The target is a PD-(D/E)XK nuclease superfamily protein from Chitinophagaceae.

Target sequence: MKKYSYSITVTADLRAAFEEGDINRIINELNAVIGSIPYDLWRADTEFIFHIITLLTFKNVGIDLSAEVHGSKGRADVIVKTKRFIYVLELKLDASAREALDQIFEKGYLQPYAGDERKKLAIGIGFSAEQRNIADHCVKEL

Starting nanobody, numbered sequentially rather than by an antibody scheme: QVQLVETGGGLVQPGGSLRLSCTASGFTSDIVLWTWYRQAPGKQRELVAVIPNFGDRTNYTDSVRGRFTISRDNTKNMVYLQMNSLKPEDTAVYYCNVLWGDSWGQGTQVTVSS

Folding the sequences together gives this model.
Amino acid sequence: MKKYSYSITVTADLRAAFEEGDINRIINELNAVIGSIPYDLWRADTEFIFHIITLLTFKNVGIDLSAEVHGSKGRADVIVKTKRFIYVLELKLDASAREALDQIFEKGYLQPYAGDERKKLAIGIGFSAEQRNIADHCVKEL
Amino acid sequence: QVQLVETGGGLVQPGGSLRLSCTASGFTSDIVLWTWYRQAPGKQRELVAVIPNFGDRTNYTDSVRGRFTISRDNTKNMVYLQMNSLKPEDTAVYYCNVLWGDSWGQGTQVTVSS
């Protein structure tokens, strides 16, 4: 279980980063999750594996936090709510973080929370299929 | 430590069927993605099928798609591989694993021969 424990520890660290509002740590922990995927598994079907791993990661975040995740073909829309923050993340495979961030506002994902007093953070994240990592990220605080 | 035990292999004629089973023990959290691999003599281990512990989405390597079916029983921490329309090129030792597992069981031999 110790190899499994590494992956579970990364998920717990991700929860803490969300609670603290530590964007750089959030990115680092997500990058660690992607980088932990065996290469032959990733290569066999990158879009499927990306989809499953993002769903798994954010479902595990949601054990102690409110997290809602929707994904398809190399993208994921994620809402994470902590005591202090409401996050909307758009994760895209082989697309820029800017494109992902713009889509958050185009789709109005933050509109349901307009009356909520918590700080809102929009994060666009671009993953590289070739490098199996996060290529860039963009943050907009509201 | 995670321990993986594969069973259900055997000798079968072309066109036959086998059902492989795998149990995992020694983990402290839920298994989230099951995998089946196989290794034929003189070849590298190759991915055969995957199934997450949630939803109903599965995937297969092209050579087995439509013939093999992966399934799971989360309450027993078991994964299965139903193998139909078996061909001689399916002859291999079959191994199960989990997403972040880096230890292997002994595997189960499948031999397809007339």
């Amino acid at each position: 279980m110790k190899k499994y424990s590494y992956s579970i520890t990364v998920t717990a660290d991700l929860r803490a980063a969300f609670e603290e509002g530590d964007i750089n740590r959030i990115i680092n922990e997500l990058n660690a999750v992607i980088g932990s995927i065996p290469y032959d598994l990733w290569r066999a079907d990158t879009e499927f594996i990306f989809h499953i791993i993002t769903l798994l990661t954010f479902k595990n975040v949601g054990i102690d936090l409110s997290a809602e995740v929707h994904g398809s073909k190399g993208r994921a829309d994620v809402i994470v709510k902590t005591k202090r923050f409401i996050y909307v993340l758009e994760l895209k495979l082989d697309a820029s973080a800017r494109e992902a961030l713009d889509q958050i506002f185009e789709k109005g994902y933050l509109q349901p929370y307009a009356g909520d007093e918590r700080k809102k953070l929009a994060i666009g994240i671009g993953f590289s299929a070739e490098q199996r990592n996060i290529a860039d990220h963009c943050v907009k605080e509201l | 430590q995670v321990q993986l035990v594969e069973t259900g292999g055997g000798l079968v004629q072309p066109g036959g069927s086998l059902r492989l089973s795998c149990t995992a023990s020694g983990f402290t959290s839920d298994i989230v993605l099951w995998t089946w691999y196989r290794q034929a003599p003189g070849k590298q281990r190759e991915l055969v099928a995957v199934i997450p512990n949630f939803g109903d989405r599965t995937n297969y390597t092209d050579s087995v798609r439509g013939r093999f079916t992966i399934s799971r029983d989360n309450t027993k921490n078991m994964v299965y591989l139903q193998m139909n329309s078996l061909k001689p090129e399916d002859t291999a030792v079959y191994y199960c694993n989990v997403l972040w597992g880096d230890s292997w069981g002994q595997g189960t031999q499948v031999t397809v021969s007339s």

All structures and effects on binding described here are computed predictions, not laboratory measurements.

## Candidate 1

Is the W100F variant an improvement over the starting nanobody for binding the target?

Prediction: No, it is a step backward. In CDR3, Trp100 rests against target Ser7 and Ser36 and hydrogen-bonds to Ser36, including its backbone. Phenylalanine lacks the indole NH, which may explain why the variant has no reliable pose. The starting design remains the template.

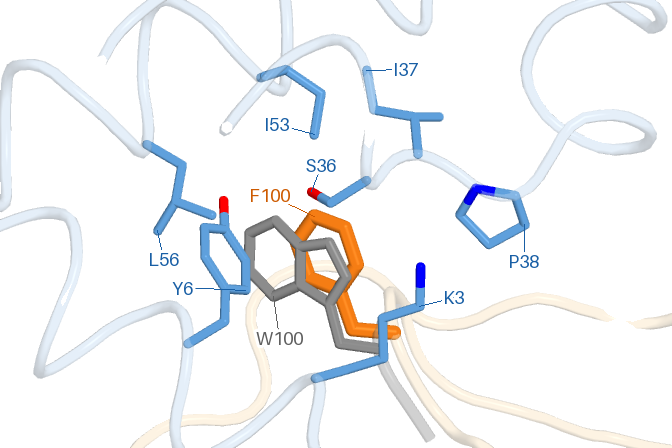
W100F near target Ser36 and Tyr6, with the old side chain gray, the new one orange and target residues blue. The close-ups each come from a single predicted structure, whose polar contacts are dashed; only those that persist from model to model count as bonds in the text.

## Candidate 2

After I31W+R57V, does the binder bind the target more or less avidly?

Prediction: Far more avidly, it seems, and this becomes the template. In CDR1, Ile31 only grazes target Tyr4. In a shifted pose, Trp31 lies against target Lys59, Asn60 and Ile63, its backbone hydrogen-bonding to Asn60. In CDR2, Val57 keeps arginine's contact with target Phe48 and adds Ile52. Both mutations plausibly bury more nonpolar surface, but their shares cannot be separated.

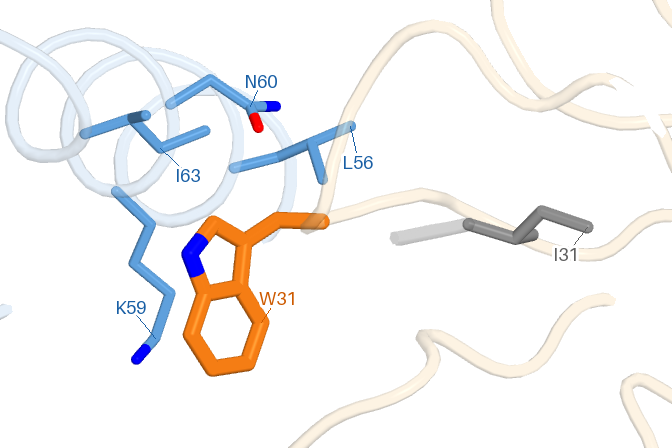
I31W overlaid near target Lys59, Asn60 and Ile63.

## Candidate 3

Does W31Q+T58L+N59K weaken the interaction between the binder and the target?

Prediction: Yes, severely, and no dependable pose emerges. Gln31 gives up the ring lying against target Lys59, Asn60 and Ile63. In CDR2, Leu58 and Lys59 replace residues that touch target Phe48. Any of the three could be responsible.

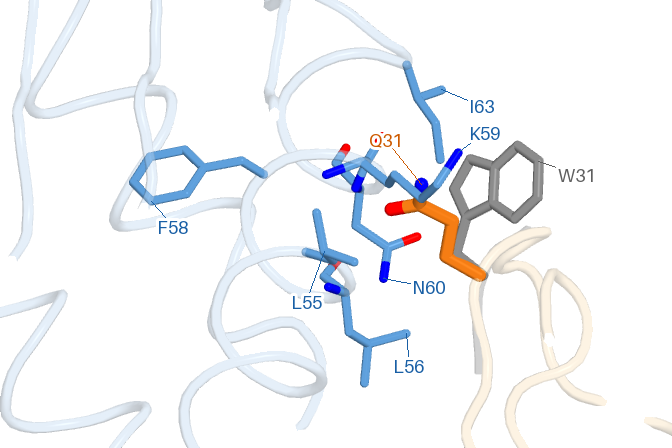
W31Q overlaid near target Lys59, Asn60 and Ile63.

## Candidate 4

What does D30T do to target engagement?

Prediction: Probably nothing. Aspartate and threonine at this CDR1 position both contact target Ile63, so the charge seems dispensable. Binder Leu99 picks up target Leu41 and Trp100 regains target Ser7, but the template keeps Asp30.

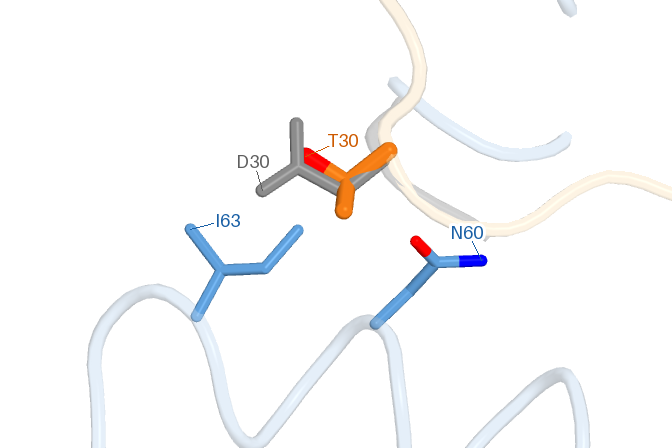
D30T beside target Asn60 and Ile63.

## Candidate 5

Is the interaction with the target likely to be reinforced by S29T+L33R+T58L?

Prediction: No, it is likely undermined badly, leaving no credible pose. Binder Ser29 and Thr58 merely brush target Asn60 and Phe48, respectively, whereas Leu33 in CDR1 sits against target Ile52. A charged arginine on that hydrophobic surface is a natural suspect, though it is not tested alone.

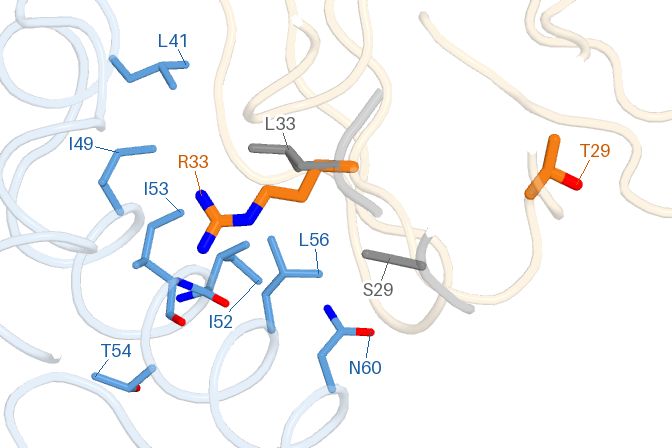
L33R and S29T overlaid near target Leu41, Ile52 and Asn60.

## Candidate 6

Does L33P+D102F improve on the template for binding the target?

Prediction: No, it is a long step backward, without a trustworthy pose. Proline removes the leucine that meets target Ile52 and may distort the binder's backbone. Asp102 in CDR3 has no stable target contact to lose, although phenylalanine there could also do harm.

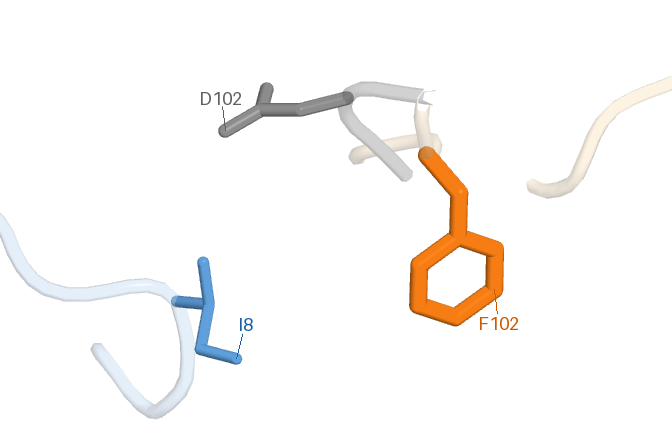
D102F overlaid near target Ile8.

## Candidate 7

With S29G+W31Y+G55V, does the binder hold the target more or less avidly?

Prediction: More avidly, it seems, and all three enter the template. Tyr31 loses target Ile63 but keeps Lys59, Asn60 and the backbone hydrogen bond. Gly29 gives up a faint contact with Asn60, and Val55 in CDR2 now skims target Ile52.

The pose shifts: framework Glu46 forms a salt bridge with target Arg43, while binder Pro52 and Asn59 gain target Ile52 and Ala44, respectively. The benefit may come from this reseating.

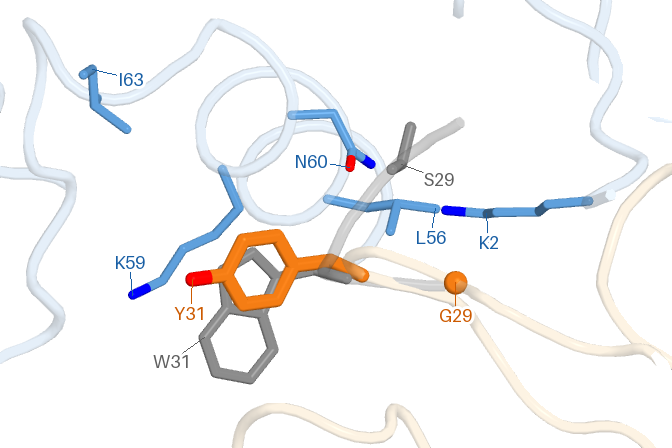
W31Y and S29G near target Lys59, Asn60 and Ile63.

## Candidate 8

Does T28R+Y31F weaken the interaction?

Prediction: No, it is essentially unaffected, and the template stands. Position 28 in CDR1 has no lasting target contact with either side chain. Phe31 reproduces tyrosine's contacts with target Lys59 and Asn60, suggesting that the hydroxyl adds little.

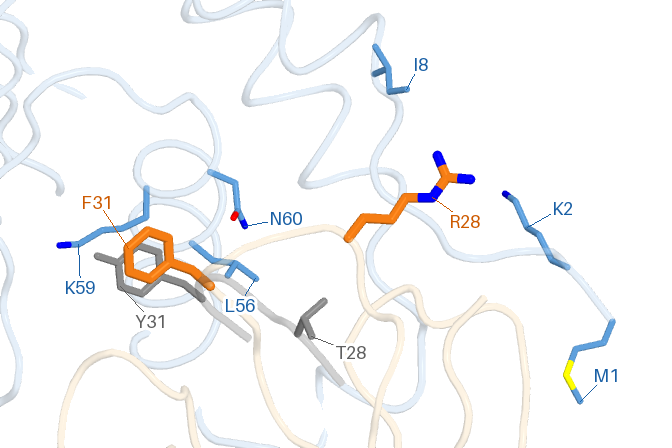
Y31F and T28R near target Met1, Lys59 and Asn60.

## Candidate 9

How does T58A affect target engagement?

Prediction: Engagement is probably stronger, and Ala58 joins the template. Threonine lightly touches target Phe48, while alanine grazes both Phe48 and Ser72. Binder Val57 gains target Ser72, and framework Thr61 gains target Arg43. The small methyl group may let this stretch settle closer.

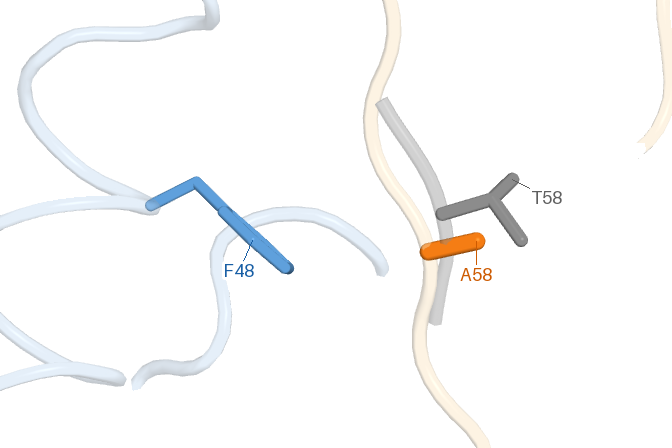
T58A beside target Phe48.

## Candidate 10

Is F54E+N59T likely to reinforce the interaction?

Prediction: No, it likely undermines it greatly. In CDR2, Phe54 covers target Leu55, Leu56 and Lys59, but glutamate retains only Lys59, presumably being ill suited to the leucines. Binder Thr59 still contacts target Phe48 and hydrogen-bonds to Asp45, but loses Ala44 and asparagine's bond to the Asp45 backbone. The pose also moves.

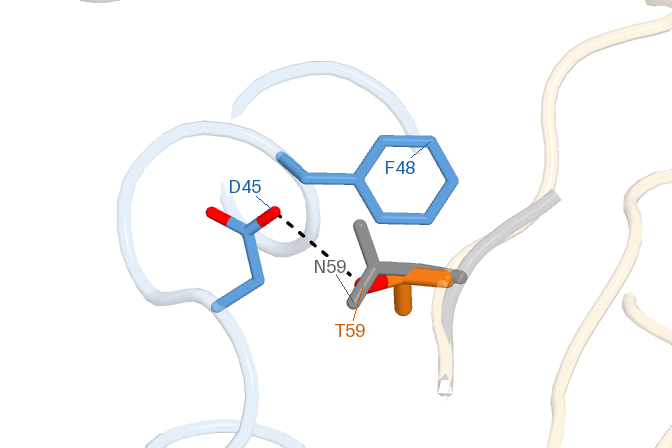
N59T overlaid near target Asp45 and Phe48.

## Candidate 11

Is the L33A+S103A variant a better binder than the template?

Prediction: No, it is much worse and finds no convincing pose. Binder Leu33 now rests on target Leu41, which alanine may be too short to reach. Ser103 in CDR3 has no consistent target contact, so the leucine seems the likelier loss.

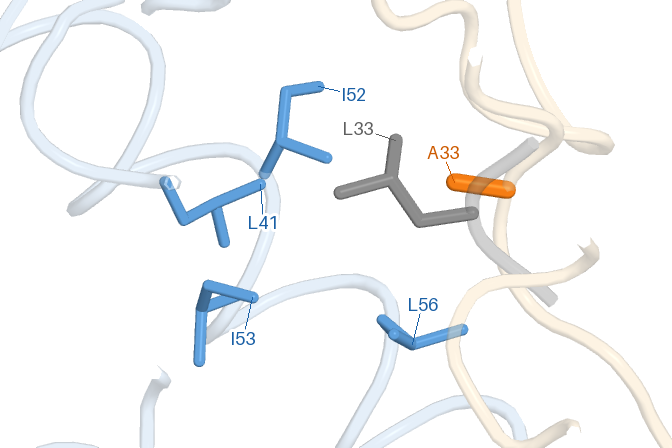
L33A overlaid near target Leu41 and Ile52.

## Candidate 12

After Y31F+V57F+S103A, is the target bound more or less avidly?

Prediction: Much less avidly, it seems. Phe31 preserves tyrosine's contacts, and Ala103 stays clear of the target. Phe57 adds target Val69 and Gly74 to Phe48 and Ser72, while binder Val55 loses its contact with Val69. Since Y31F is tolerated in candidate 8, crowding by Phe57 is plausible, though S103A is not excluded.

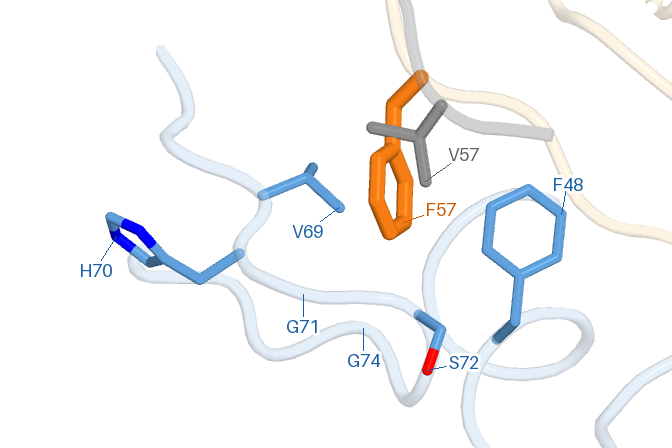
V57F among target Phe48, Val69, Ser72 and Gly74.

## Candidate 13

Does D30F+Y31A+V57Y loosen the binder's hold on the target?

Prediction: Yes, sharply. Ala31 keeps target Lys59 and the backbone bond but no longer packs against Asn60. Phe30 spreads over target Ser5, Ser7, Ile8 and Ile63, while Tyr57 trades target Ser72 for His51, Ile52 and a hydrogen bond to Lys73. The pose shifts, parting framework Tyr37 and Leu47 from target Asp40 and Ala44, so the new contacts may cost more than they bring.

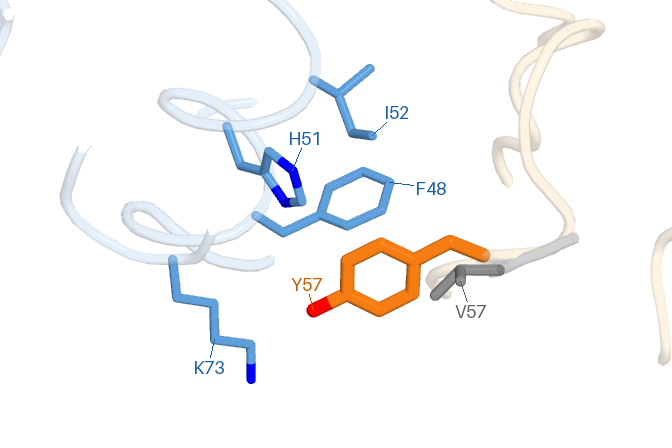
V57Y overlaid near target Phe48, His51, Ile52 and Lys73.

## Candidate 14

What is the consequence of P52F+N59F for target engagement?

Prediction: Probably far weaker engagement. In CDR2, Pro52 touches only target Ile52, whereas Phe52 also reaches Phe48, His51 and Leu56. Binder Phe59 keeps target Ala44 and Phe48 but loses the hydrogen bond to Asp45. The added bulk may drive the accompanying change of pose, which takes binder Leu33 off target Leu41.

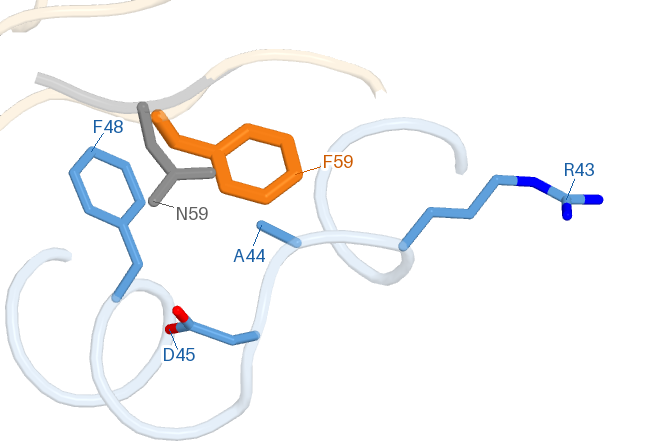
N59F overlaid near target Ala44, Asp45 and Phe48.

## Candidate 15

Is the interaction likely to be strengthened by Y31F+L33I+V55D?

Prediction: No, it is likely much weakened. In an altered pose, Phe31 keeps its partners and adds target Ile63, while Ile33 leaves target Leu41 for Ile52 and Leu56. Asp55 exchanges packing on target Val69 for a hydrogen bond to His51. Branching at 33 or charge at 55 could each unsettle the hydrophobic fit.

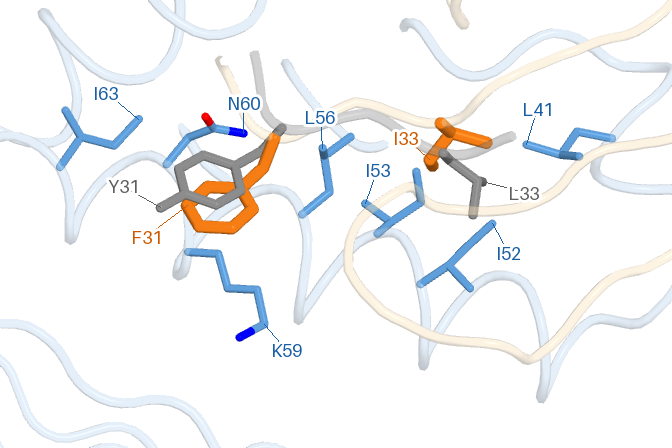
Y31F and L33I near target Leu41, Ile52, Leu56 and Asn60.

## Candidate 16

Is Y31I+A58S+G101N an improvement over the template for binding?

Prediction: No, it is a large step backward. Ile31 retains target Lys59 and the backbone bond but stops packing against Asn60. Ser58 brushes target Phe48 without Ser72, and Asn101 in CDR3 gains only a glancing contact with target Tyr6. The pose moves, and binder Leu33, Tyr37 and Leu47 lose target Leu41, Asp40 and Ala44, respectively. The missing ring may contribute, but no mutation is isolated.

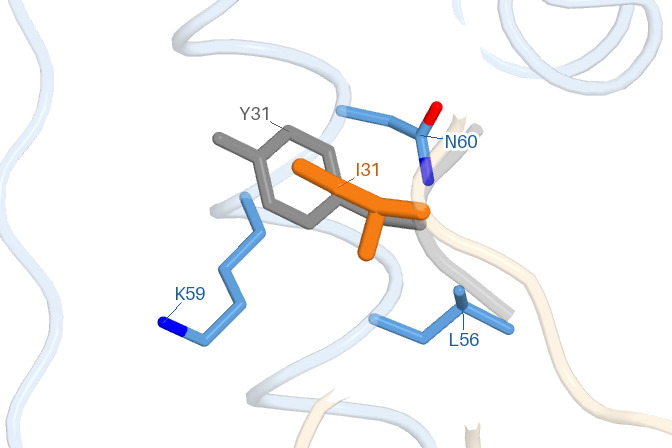
Y31I near target Leu56, Lys59 and Asn60.

## What the predictions favor

The best design is candidate 9, carrying S29G+I31Y+G55V+R57V+T58A. It has a confidently modelled interface and is predicted to bind far better than the starting nanobody.

Final sequence: QVQLVETGGGLVQPGGSLRLSCTASGFTGDYVLWTWYRQAPGKQRELVAVIPNFVDVANYTDSVRGRFTISRDNTKNMVYLQMNSLKPEDTAVYYCNVLWGDSWGQGTQVTVSS

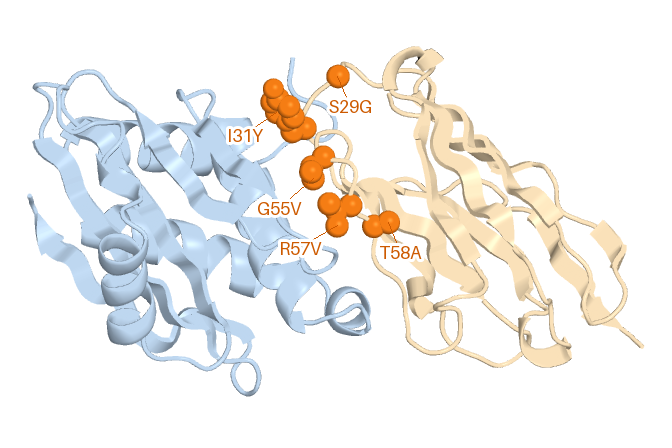
The final complex, with the target pale blue, the binder pale orange and side chains that differ from the start as orange spheres.

The predictions favor an aromatic ring at binder position 31, against target Lys59 and Asn60, and tryptophan at 100, hydrogen-bonded to target Ser36. They also favor hydrophobic cover for the target's helices: Leu33, Leu47 and Leu99 on target Leu41, Val50 and Val57 on target Phe48, Pro52 on target Ile52, and Phe54 on target Leu55 and Leu56. Compact nonpolar residues suit CDR2, with valine at 55 and 57 and alanine at 58. Binder Asn59 and Glu46 supply polar links to target Asp45 and Arg43.

The predictions disfavor phenylalanine at 100 and, less certainly because these mutations come in groups, replacing Leu33 or Asn59, removing the ring at 31, charge at 54 or 55, and aromatic bulk at 52 or 57. Extra contacts are no guarantee of better predicted binding, especially when they displace existing ones.